The target was a BlaI/MecI/CopY family transcriptional regulator from Streptomycetaceae.

Target sequence: MPSGLATRRRRPGTPGAEVLALLRSTRRALTARELLRSLGDDLAHSTVATVLSRMHDKGVLTRTKQGRSYAYAPVRTPRA

Starting antibody Fv, with each chain numbered sequentially: VH: QVQLQQSAAELARPGASVKMSCKASGYTFTDHGIHWVKQRPGQGLEWIGYIYPGEDRTEYNQNFKDKTTLTADKSSSTAYMQLNSLTSEDSAVYYCARSQRGRGWDYWGQGTLVTVSA VL: DIVLTQSPASLAVSLGQRATISCRASESINVILGGSFNWFQQTPGQPPKLLIYGASNLASGVPARFSGSGSGTDFSLNIHPMEEDDTAMYFCQQGQFGLYTFGGGTKLEIK

Folding the sequences together gives this model.
């Protein structure tokens, strides 16, 4: 038997996987600040910003301007 | 061995300000957020806000945004909360708590009692 | 703000029996994100103590007779068997978008 039951703790996923899971759990785009609240009350802003920028550059996320920042959402996949 | 040691009880007059402290030990202070919580006698818990000392980044409950200021001193591993323009509604115990990403708020200070009396 | 409604406000349970405390959220909570929904215990004169994080994960040092369940808007804390040391206030909490709210609390005592 795996001994995973010896630890009750769930390991956090990579920041990118958690960003995507968080964005998919909501029906609206989120800013870096909103993502930091959920992911980063103990995570540096630069880490979240880097993840968002990379995911946008790869075509995984879209972004729209909201004030002086961007709100991010997953790229919609046509037809599932 | 993670500990959050809060400052002593405060007695203040209406209109004054108080500043309380939360000294952290047993971990890297800059790696974790510190949350602040208000509890009036016999009442529930209210979230005030947090500070992430690694970037001096703060977030506030809107109900407390004009009432409170959160700061941190990295050299002493101490978070501070200042309450302004005190009224009797501010009489409460105030707790600090450490966040741990993905695992809730695992360590709490012992609380600082604030009493506002005319 | 996401409102958390706990029930009951007060509960008396016989030693050895099961205690169940409910918490309903005004909006859906994504429990896949750790730290998004938590349970705390508070004995008089003490700070709150983390019991359950991420709806169902037992915090370090918490006895296995505590368990949490739920998803979406409906969450429960279960204590079985009830022991004398479990007399306390219990609070649910959410913070999935970094703005935290607590339930109103449930007072649990031995019948």
């Amino acid at each position: 038997m795996p001994s995973g039951l010896a630890t009750r703790r769930r390991r956090p996923g990579t920041p990118g996987a958690e960003v995507l899971a968080l964005l998919r759990s909501t029906r609206r785009a989120l800013t870096a600040r909103e993502l930091l609240r959920s992911l980063g009350d103990d995570l540096a802003h630069s880490t979240v910003a880097t993840v968002l920028s990379r995911m946008h550059d790869k075509g995984v996320l879209t972004r729209t301007k909201q004030g002086r920042s961007y709100a991010y959402a997953p790229v919609r996949t046509p037809r599932a | 061995q993670v500990q959050l040691q809060q400052s002593a009880a405060e007695l203040a007059r209406p209109g004054a300000s108080v500043k309380m402290s939360c000294k952290a030990s047993g971990y890297t202070f800059t790696d974790h957020g510190i949350h602040w919580v208000k509890q009036r006698p016999g009442q529930g818990l209210e979230w005030i806000g947090y500070i992430y000392p690694g970037e001096d980044r703060t977030e506030y409950n809107q109900n407390f945004k004009d009432k409170t200021t959160l700061t941190a001193d990295k050299s002493s591993s101490t978070a501070y909360m200042q309450l302004n323009s005190l009224t009797s509604e501010d009489s409460a115990v105030y707790y600090c708590a450490r966040s741990q990403r993905g695992r809730g708020w695992d360590y709490w200070g012992q609380g600082t009692l604030v009493t506002v009396s005319a | 703000d996401i409102v958390l409604t706990q029930s009951p406000a007060s509960l008396a349970v016989s030693l050895g029996q099961r205690a169940t405390i409910s918490c309903r959220a005004s909006e859906s909570i994504n429990v896949i994100l750790g730290g998004s929904f938590n349970w705390f215990q508070q004995t008089p004169g003490q700070p709150p103590k983390l019991l359950i994080y991420g709806a169902s994960n037992l915090a370090s040092g918490v006895p296995a007779r505590f368990s949490g369940s739920g998803s979406g808007t409906d969450f429960s804390l279960n204590i079985h068997p009830m022991e004398e040391d479990d007399t306390a206030m219990y609070f649910c909490q959410q913070g999935q978008f970094g703005l935290y709210t607590f339930g109103g609390g449930t007072k649990l005592e031995i019948k």

All structures and binding outcomes described here were predicted from modelled complexes, not measured.

## Step 1

The first substitutions were heavy-chain G33S/Y50R/G102H. G33 had shared a backbone hydrogen bond with target D41, Y50 had packed against that aspartate, and G102 had lacked a steady contact.

With these substitutions, the complex was predicted to be more stable, and the variant became the incumbent, the best design so far and the basis for further changes. S33 bonded to the backbone of target D41, R50 formed a salt bridge with its carboxylate, and H102 packed against and hydrogen-bonded to target E18. New partners for two acidic residues plausibly explained the gain.

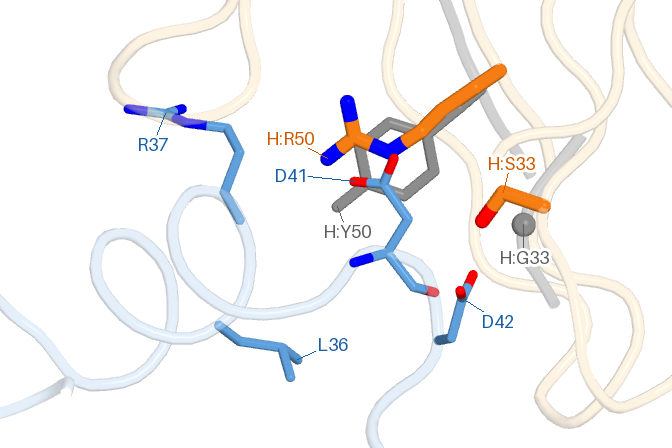
Heavy-chain Y50R and G33S near target L36, R37, D41 and D42, with old side chains gray, new ones orange and target residues blue. Dashes in these pictures mark polar contacts in a single prediction; the discussion ignores those that don't recur across predictions.

## Step 2

Heavy-chain D31S/T58Q/S99G followed. D31 had grazed target D42, T58 had made no steady contact, and S99 had hydrogen-bonded to target D41.

The modelled interaction gained strength over the incumbent, and all three substitutions were carried forward. S31 and G99 made only marginal contacts, and Q58 no steady one. However, target D41 gained hydrogen bonds from heavy-chain S33 and the backbone of heavy-chain Q100. Glycine may have made room for this arrangement, while removing D31 may have eased repulsion from target D42.

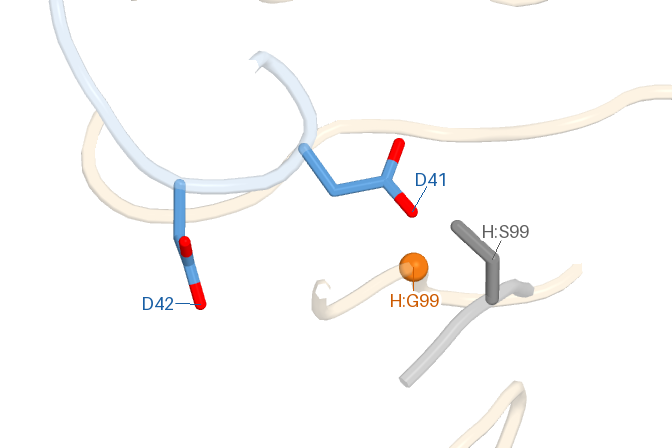
Heavy-chain S99G beside target D41 and D42.

## Step 3

Heavy-chain R50Y/Y52F/H102G combined two reversions with the removal of a hydroxyl. R50 had engaged target R37 and D41, Y52 had packed against target D41, D42 and L43, and H102 had contacted target P12 and E18.

The calculations flagged the variant as probably far looser than the incumbent, which stayed. The pose shifted, leaving Y50 against target D41, F52 against target D42 and G102 without a partner. Losing polar contacts to both D41 and E18 was a likely cause, although the effect of Y52F could not be separated.

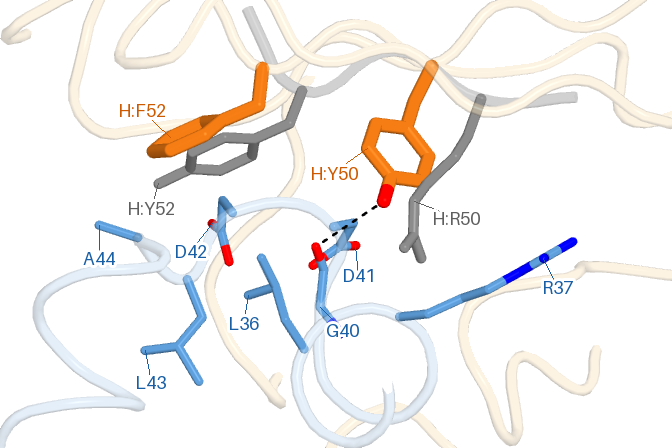
Heavy-chain Y52F and R50Y near target L36, R37 and G40 through A44.

## Step 4

Heavy-chain H35Y/R101F was combined with light-chain N57Q. H35 had hydrogen-bonded to target D41, and N57 had brushed target R10. R101 had formed salt bridges with target E18 and D42 while packing against target L39 and L43.

Predicted binding deteriorated sharply, and the variant was dropped. No reliable pose emerged. Phenylalanine could not replace arginine's charge pairing, and tyrosine may have been too large beside target D41.

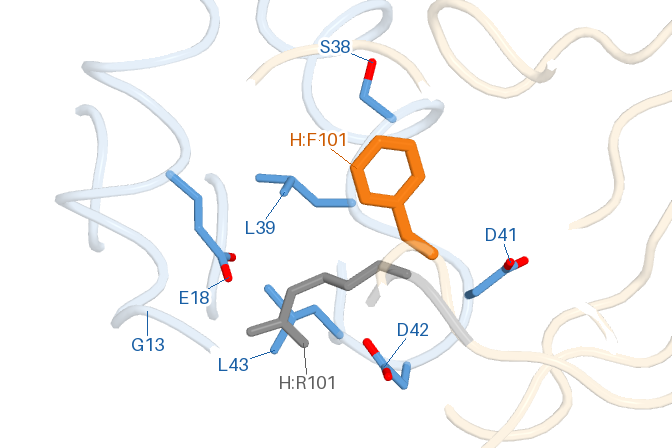
Heavy-chain R101F, overlaid on the incumbent's pose, near target E18, L39, D42 and L43.

## Step 5

Heavy-chain S33R/R101K came with light-chain N57Y. S33 had held target D41 through backbone and side-chain hydrogen bonds, R101 had bridged target E18 and D42, and N57 had lain at the margin.

Applied to the incumbent, the set strongly disfavored binding in the model and was discarded. The complex could not be placed with confidence, so added positive charge was evidently no guarantee of recognition. Arginine may have crowded position 33, and lysine lacked the broad guanidinium group suited to spanning two carboxylates.

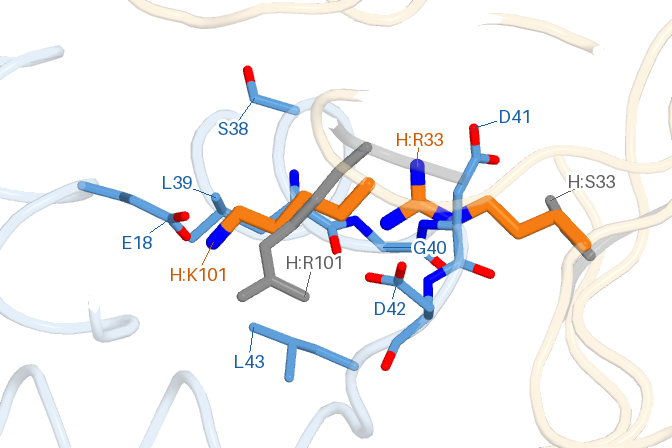
Heavy-chain R101K and S33R, overlaid on the incumbent's pose, near target E18, D41 and D42.

## Step 6

Light-chain L33K/Y53P/F97G came next. L33 had packed against target E18, L22, S38 and L39, and framework Y53 had grazed target R9. F97 had rested on target T26 and L30, with its backbone bonded to target R37.

Our calculations indicated that the set strongly disfavored complex formation, and it was not kept. K33 and P53 found no steady partners, and G99's neighbors in the heavy-chain pocket changed partners as the pose shifted: heavy-chain S33, H35 and R50 now bonded to target D42. Light-chain G97 only skimmed the surface. Removing two hydrophobic supports probably let the target slip, though proline may also have strained the framework.

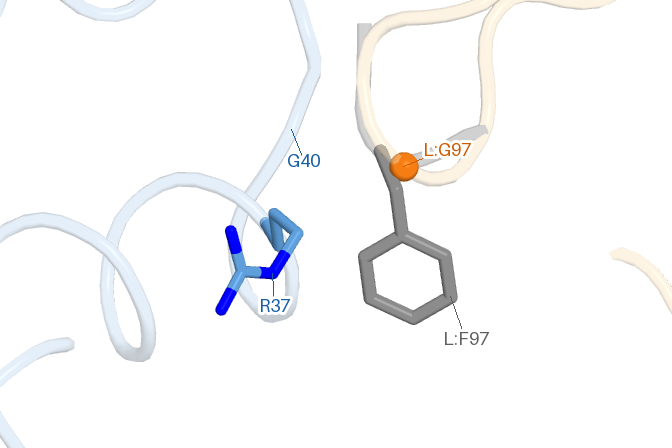
Light-chain F97G near target R37 and G40, with the old binder overlaid on the new pose.

## Step 7

Heavy-chain S31G/G99T was paired with light-chain L58I. S31 had lightly touched target D41 and D42, G99 had just reached D41, and L58 had made no steady contact.

With these substitutions, the complex was predicted to be less stable, so the incumbent remained. T99 packed against target D41, but that residue's carboxylate lost its bonds to heavy-chain S33 and Q100. G31 and I58 contributed little contact. The branched threonine seemed to intrude on the space the aspartate needed.

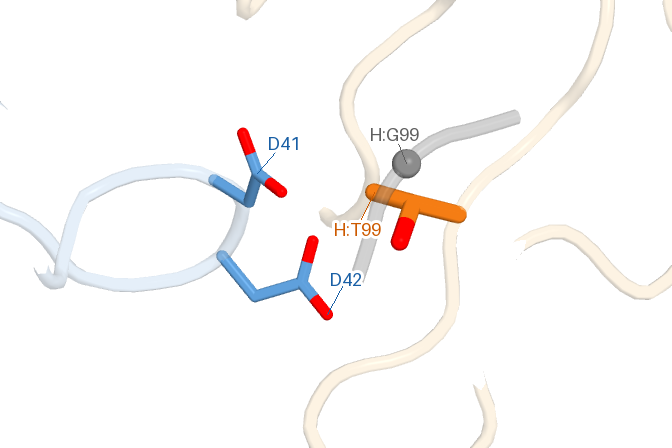
Heavy-chain G99T beside target D41 and D42.

## Step 8

Heavy-chain R50Y/H102G was tested with light-chain F97N. R50 had paired with target D41, H102 had bonded to target E18, and F97 had packed against target T26 and L30.

The modelled interaction lost much of its strength against the incumbent, which was retained. No dependable pose was found. The two reversions shared with step 3 again came under suspicion, but replacing an aromatic ring with a small amide could also have contributed.

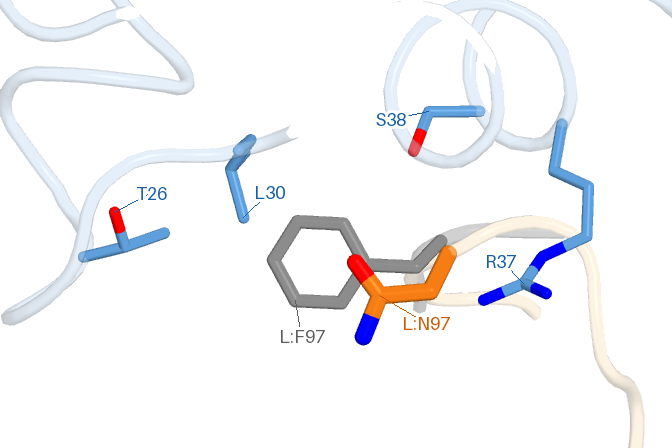
Light-chain F97N, overlaid on the incumbent's pose, near target T26, L30, R37 and S38.

## Step 9

The next substitutions were heavy-chain E59W/Q100N/R101N. E59 had packed against target R37, the Q100 backbone had bonded to target D41, and R101 had linked target E18 and D42.

The calculations flagged this variant as probably much looser than the incumbent, and it was set aside. Its pose remained unresolved. Short, neutral asparagine was unlikely to reproduce the reach and charge of R101, although its companions were not tested alone.

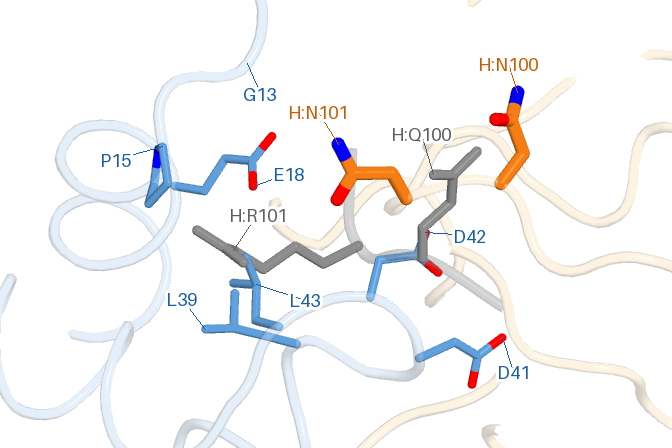
Heavy-chain R101N and Q100N near target E18, L39, D41 and D42.

## Step 10

Heavy-chain R50N/Y52F/E59F altered three CDR-H2 positions. R50 had contacted target R37 and formed a salt bridge with target D41, Y52 had packed against target D41 through L43, and E59 had leaned on target R37.

Predicted binding improved, and the variant became the incumbent. F59 spread across R33, L36 and R37 on a target helix, and the heavy-chain Q58 backbone gained a bond to target R33. F52 still covered target D41 and D42, while N50 only grazed D41. An aromatic ring suits leucine and the long stems of arginines, so broader packing may have outweighed the lost salt bridge. Y52F, also present in step 3, was evidently tolerable in this setting.

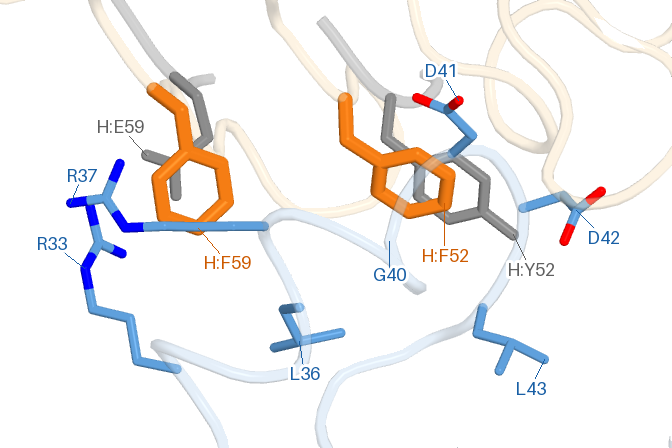
Heavy-chain Y52F and E59F near target R33, L36, R37, D41 and D42.

## Step 11

Heavy-chain F59E/G99K/H102G followed. F59 had covered target R33, L36 and R37, G99 had lightly touched target D41, and H102 had engaged target P12 and E18.

Applied to the incumbent, the set was computed to disfavor binding strongly and was rejected. E59 formed salt bridges with target R33 and R37, and K99 formed one with target D41. Yet D41 lost its bonds to the backbones of heavy-chain S33 and Q100, and G102 did not reach target E18. The new ion pairs apparently could not compensate for lost packing and hydrogen bonds.

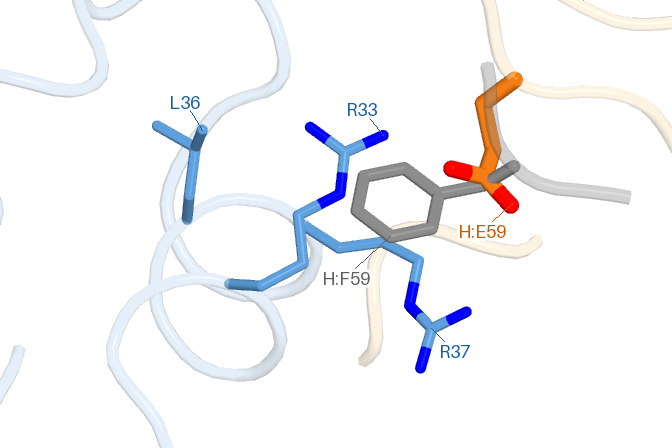
Heavy-chain F59E beside target R33, L36 and R37.

## Step 12

Heavy-chain F52I/G99H was combined with light-chain F97L. F52 had packed against target D41 and D42, G99 had bordered D41, and F97 had rested on target L22, S25 and T26.

Our calculations indicated that the set greatly disfavored complex formation, leaving the incumbent in place. In a shifted pose, H99 bonded to target G40 and D42, and heavy-chain S33 lost target D41. I52 retained only D41, and L97 made glancing contacts. Bulk at position 99 probably displaced the aspartate, perhaps aided by the loss of two aromatic rings.

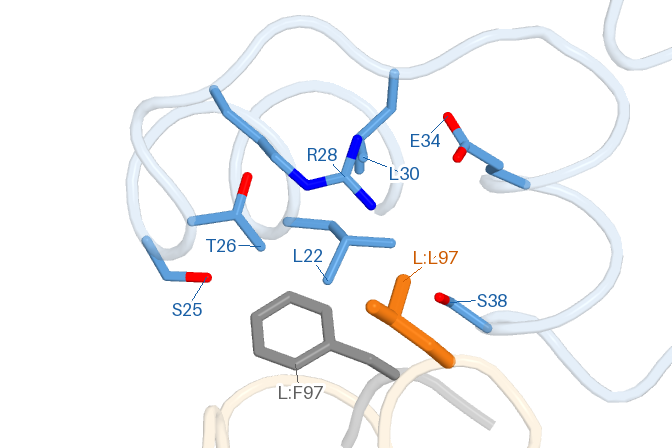
Light-chain F97L near target L22, S25, T26 and L30.

## Step 13

Heavy-chain R101Y came with light-chain L33N/G98T. R101 had paired with target E18 and D42, L33 had packed against target E18 and L22, and the G98 backbone had bonded to target S38.

With these substitutions, the complex was predicted to be far less stable, and the variant was abandoned. Y101 hydrogen-bonded to target E18 but lost D42, N33 kept only target L22, and T98 contacted target R37 and D41. The pose shifted, with heavy-chain S33 exchanging target D41 for D42. Arginine's double salt bridge may have helped hold this target loop in register.

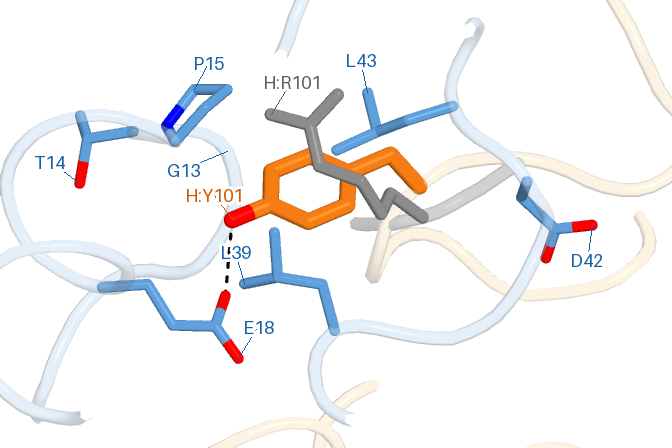
Heavy-chain R101Y near target P15, E18, D42 and L43, with the old binder overlaid on the new pose.

## Step 14

Heavy-chain S31R was paired with light-chain S56G/G98P. S31 had skimmed target D41 and D42, S56 had lacked a steady partner, and G98 had bonded through its backbone to target S38.

The modelled interaction lost considerable strength against the incumbent, which stood. No credible pose was obtained, so contacts could not explain the result. Proline, which lacks an amide hydrogen and restricts the backbone, may have disrupted light-chain CDR3.

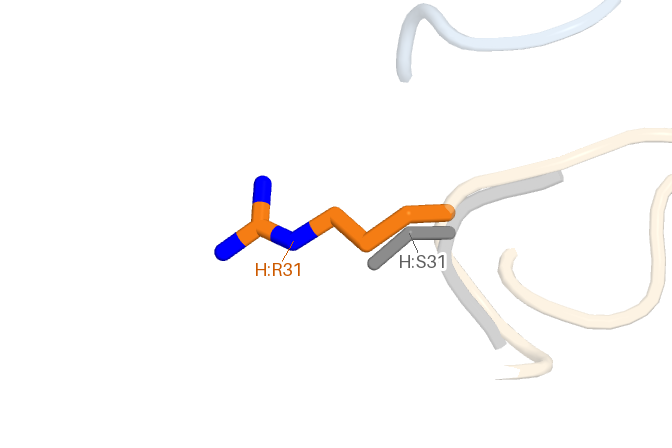
Heavy-chain S31R, overlaid on the incumbent's pose, with no target residue close enough to draw.

## Step 15

Heavy-chain F59W was tested with light-chain S56E/F97Y. F59 had packed against target R33, L36 and R37, S56 had made no steady contact, and F97 had covered target L22, S25 and T26.

The calculations flagged the variant as probably far looser than the incumbent, and it was discarded. E56 gained a salt bridge with target R10, but the pose shifted. W59 left target R33 and reached G40 and D41, while Y97 moved to target S38. Even modestly enlarged rings may have fitted these surfaces poorly.

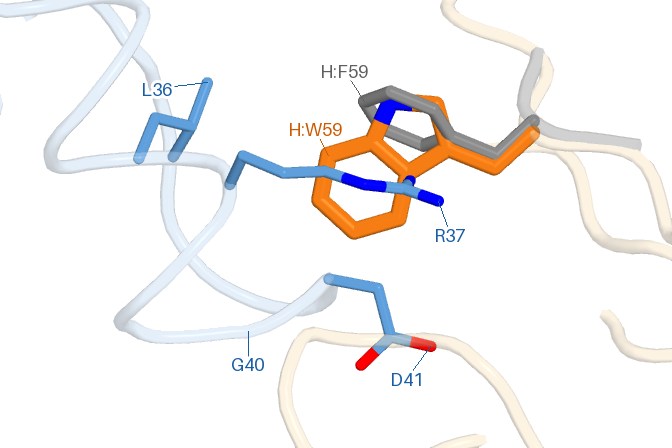
Heavy-chain F59W near target L36, R37, G40 and D41, with the old binder overlaid on the new pose.

## Step 16

Heavy-chain N50Y accompanied light-chain L33M/Y53S. N50 had grazed target D41, L33 had packed against target E18 and L22, and Y53 had brushed target R9.

Predicted binding deteriorated markedly, and the incumbent was kept. Y50 packed against target D41, M33 lost target L22, and S53 had no steady partner. As the pose moved, heavy-chain Q58 and F59 lost target R33. Every return to tyrosine at position 50 had fared poorly, suggesting an awkward fit for its ring, though it was never isolated.

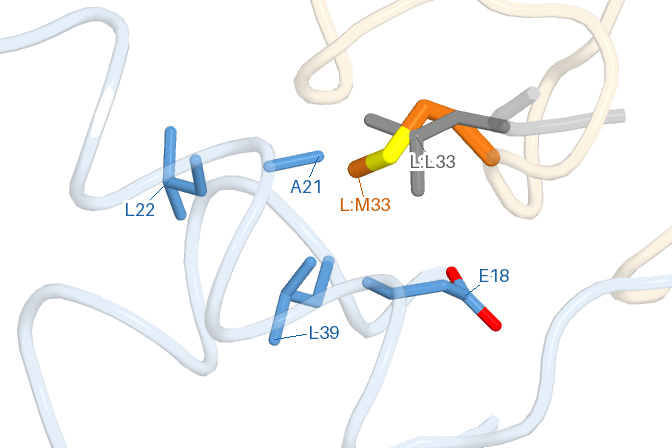
Light-chain L33M near target E18, A21, L22 and L39.

## Step 17

Heavy-chain N50D/F59W/G99H changed two residues bordering target D41, N50 and G99, along with F59, which had covered target R33, L36 and R37.

Applied to the incumbent, the set was predicted to disfavor binding strongly and was not adopted. D50 placed a negative charge near target D41, W59 bonded to D41 but lost target L36, and H99 engaged target G40 and D42. Heavy-chain S33 again switched from target D41 to D42. Repulsion and crowding probably dislodged the aspartate together.

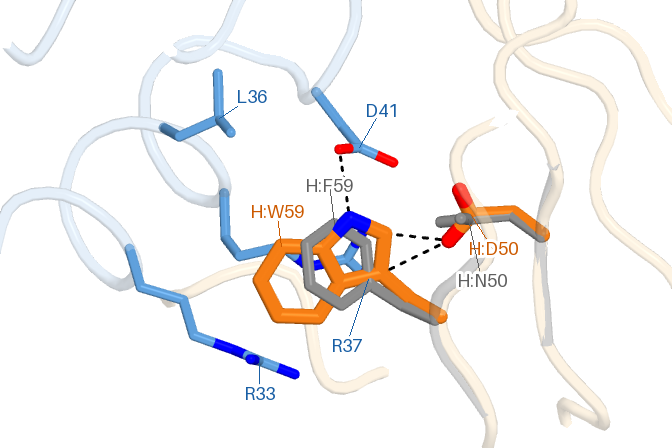
Heavy-chain F59W and N50D near target R33, L36, R37 and D41, with the old binder overlaid on the new pose.

## What the predictions favored

The best design came from step 10 and carried heavy-chain D31S/G33S/Y50N/Y52F/T58Q/E59F/S99G/G102H with an unchanged light chain. Its predicted binding was far better than that of the starting antibody, and its interface was modelled with moderate confidence.

Final sequence: VH: QVQLQQSAAELARPGASVKMSCKASGYTFTSHSIHWVKQRPGQGLEWIGNIFPGEDRQFYNQNFKDKTTLTADKSSSTAYMQLNSLTSEDSAVYYCARGQRHRGWDYWGQGTLVTVSA VL: DIVLTQSPASLAVSLGQRATISCRASESINVILGGSFNWFQQTPGQPPKLLIYGASNLASGVPARFSGSGSGTDFSLNIHPMEEDDTAMYFCQQGQFGLYTFGGGTKLEIK

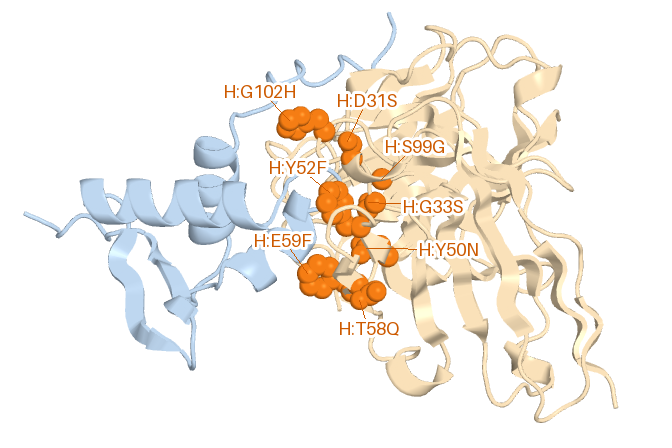
The final complex, with the target pale blue, the binder pale orange and side chains differing from the start as orange spheres.

Because substitutions came in groups, individual preferences remained inferences. The predictions favored holding target D41 with hydrogen bonds from heavy-chain S33, H35 and the Q100 backbone, with an aromatic ring at 52, glycine at 99 and asparagine or arginine at 50. Heavy-chain R101 spanned target E18 and D42, with H102 reinforcing E18. Heavy-chain E55 and R57, never varied, bonded to the target backbone at G40, L43 and H45.

Around this polar center, the models favored hydrophobic packing: heavy-chain F59 on target R33, L36 and R37, and light-chain L33 and F97 around target L22. Light-chain G98 supplied a backbone bond to target S38.

The predictions argued against replacing heavy-chain R101 or H102, or light-chain L33, F97 or G98. They also disfavored, in the heavy chain, bulk at 33, 35 or 99, tyrosine or aspartate at 50, and tryptophan at 59. Above all, they gave little reason to pursue an extra salt bridge at the cost of the hydrogen bonds around target D41.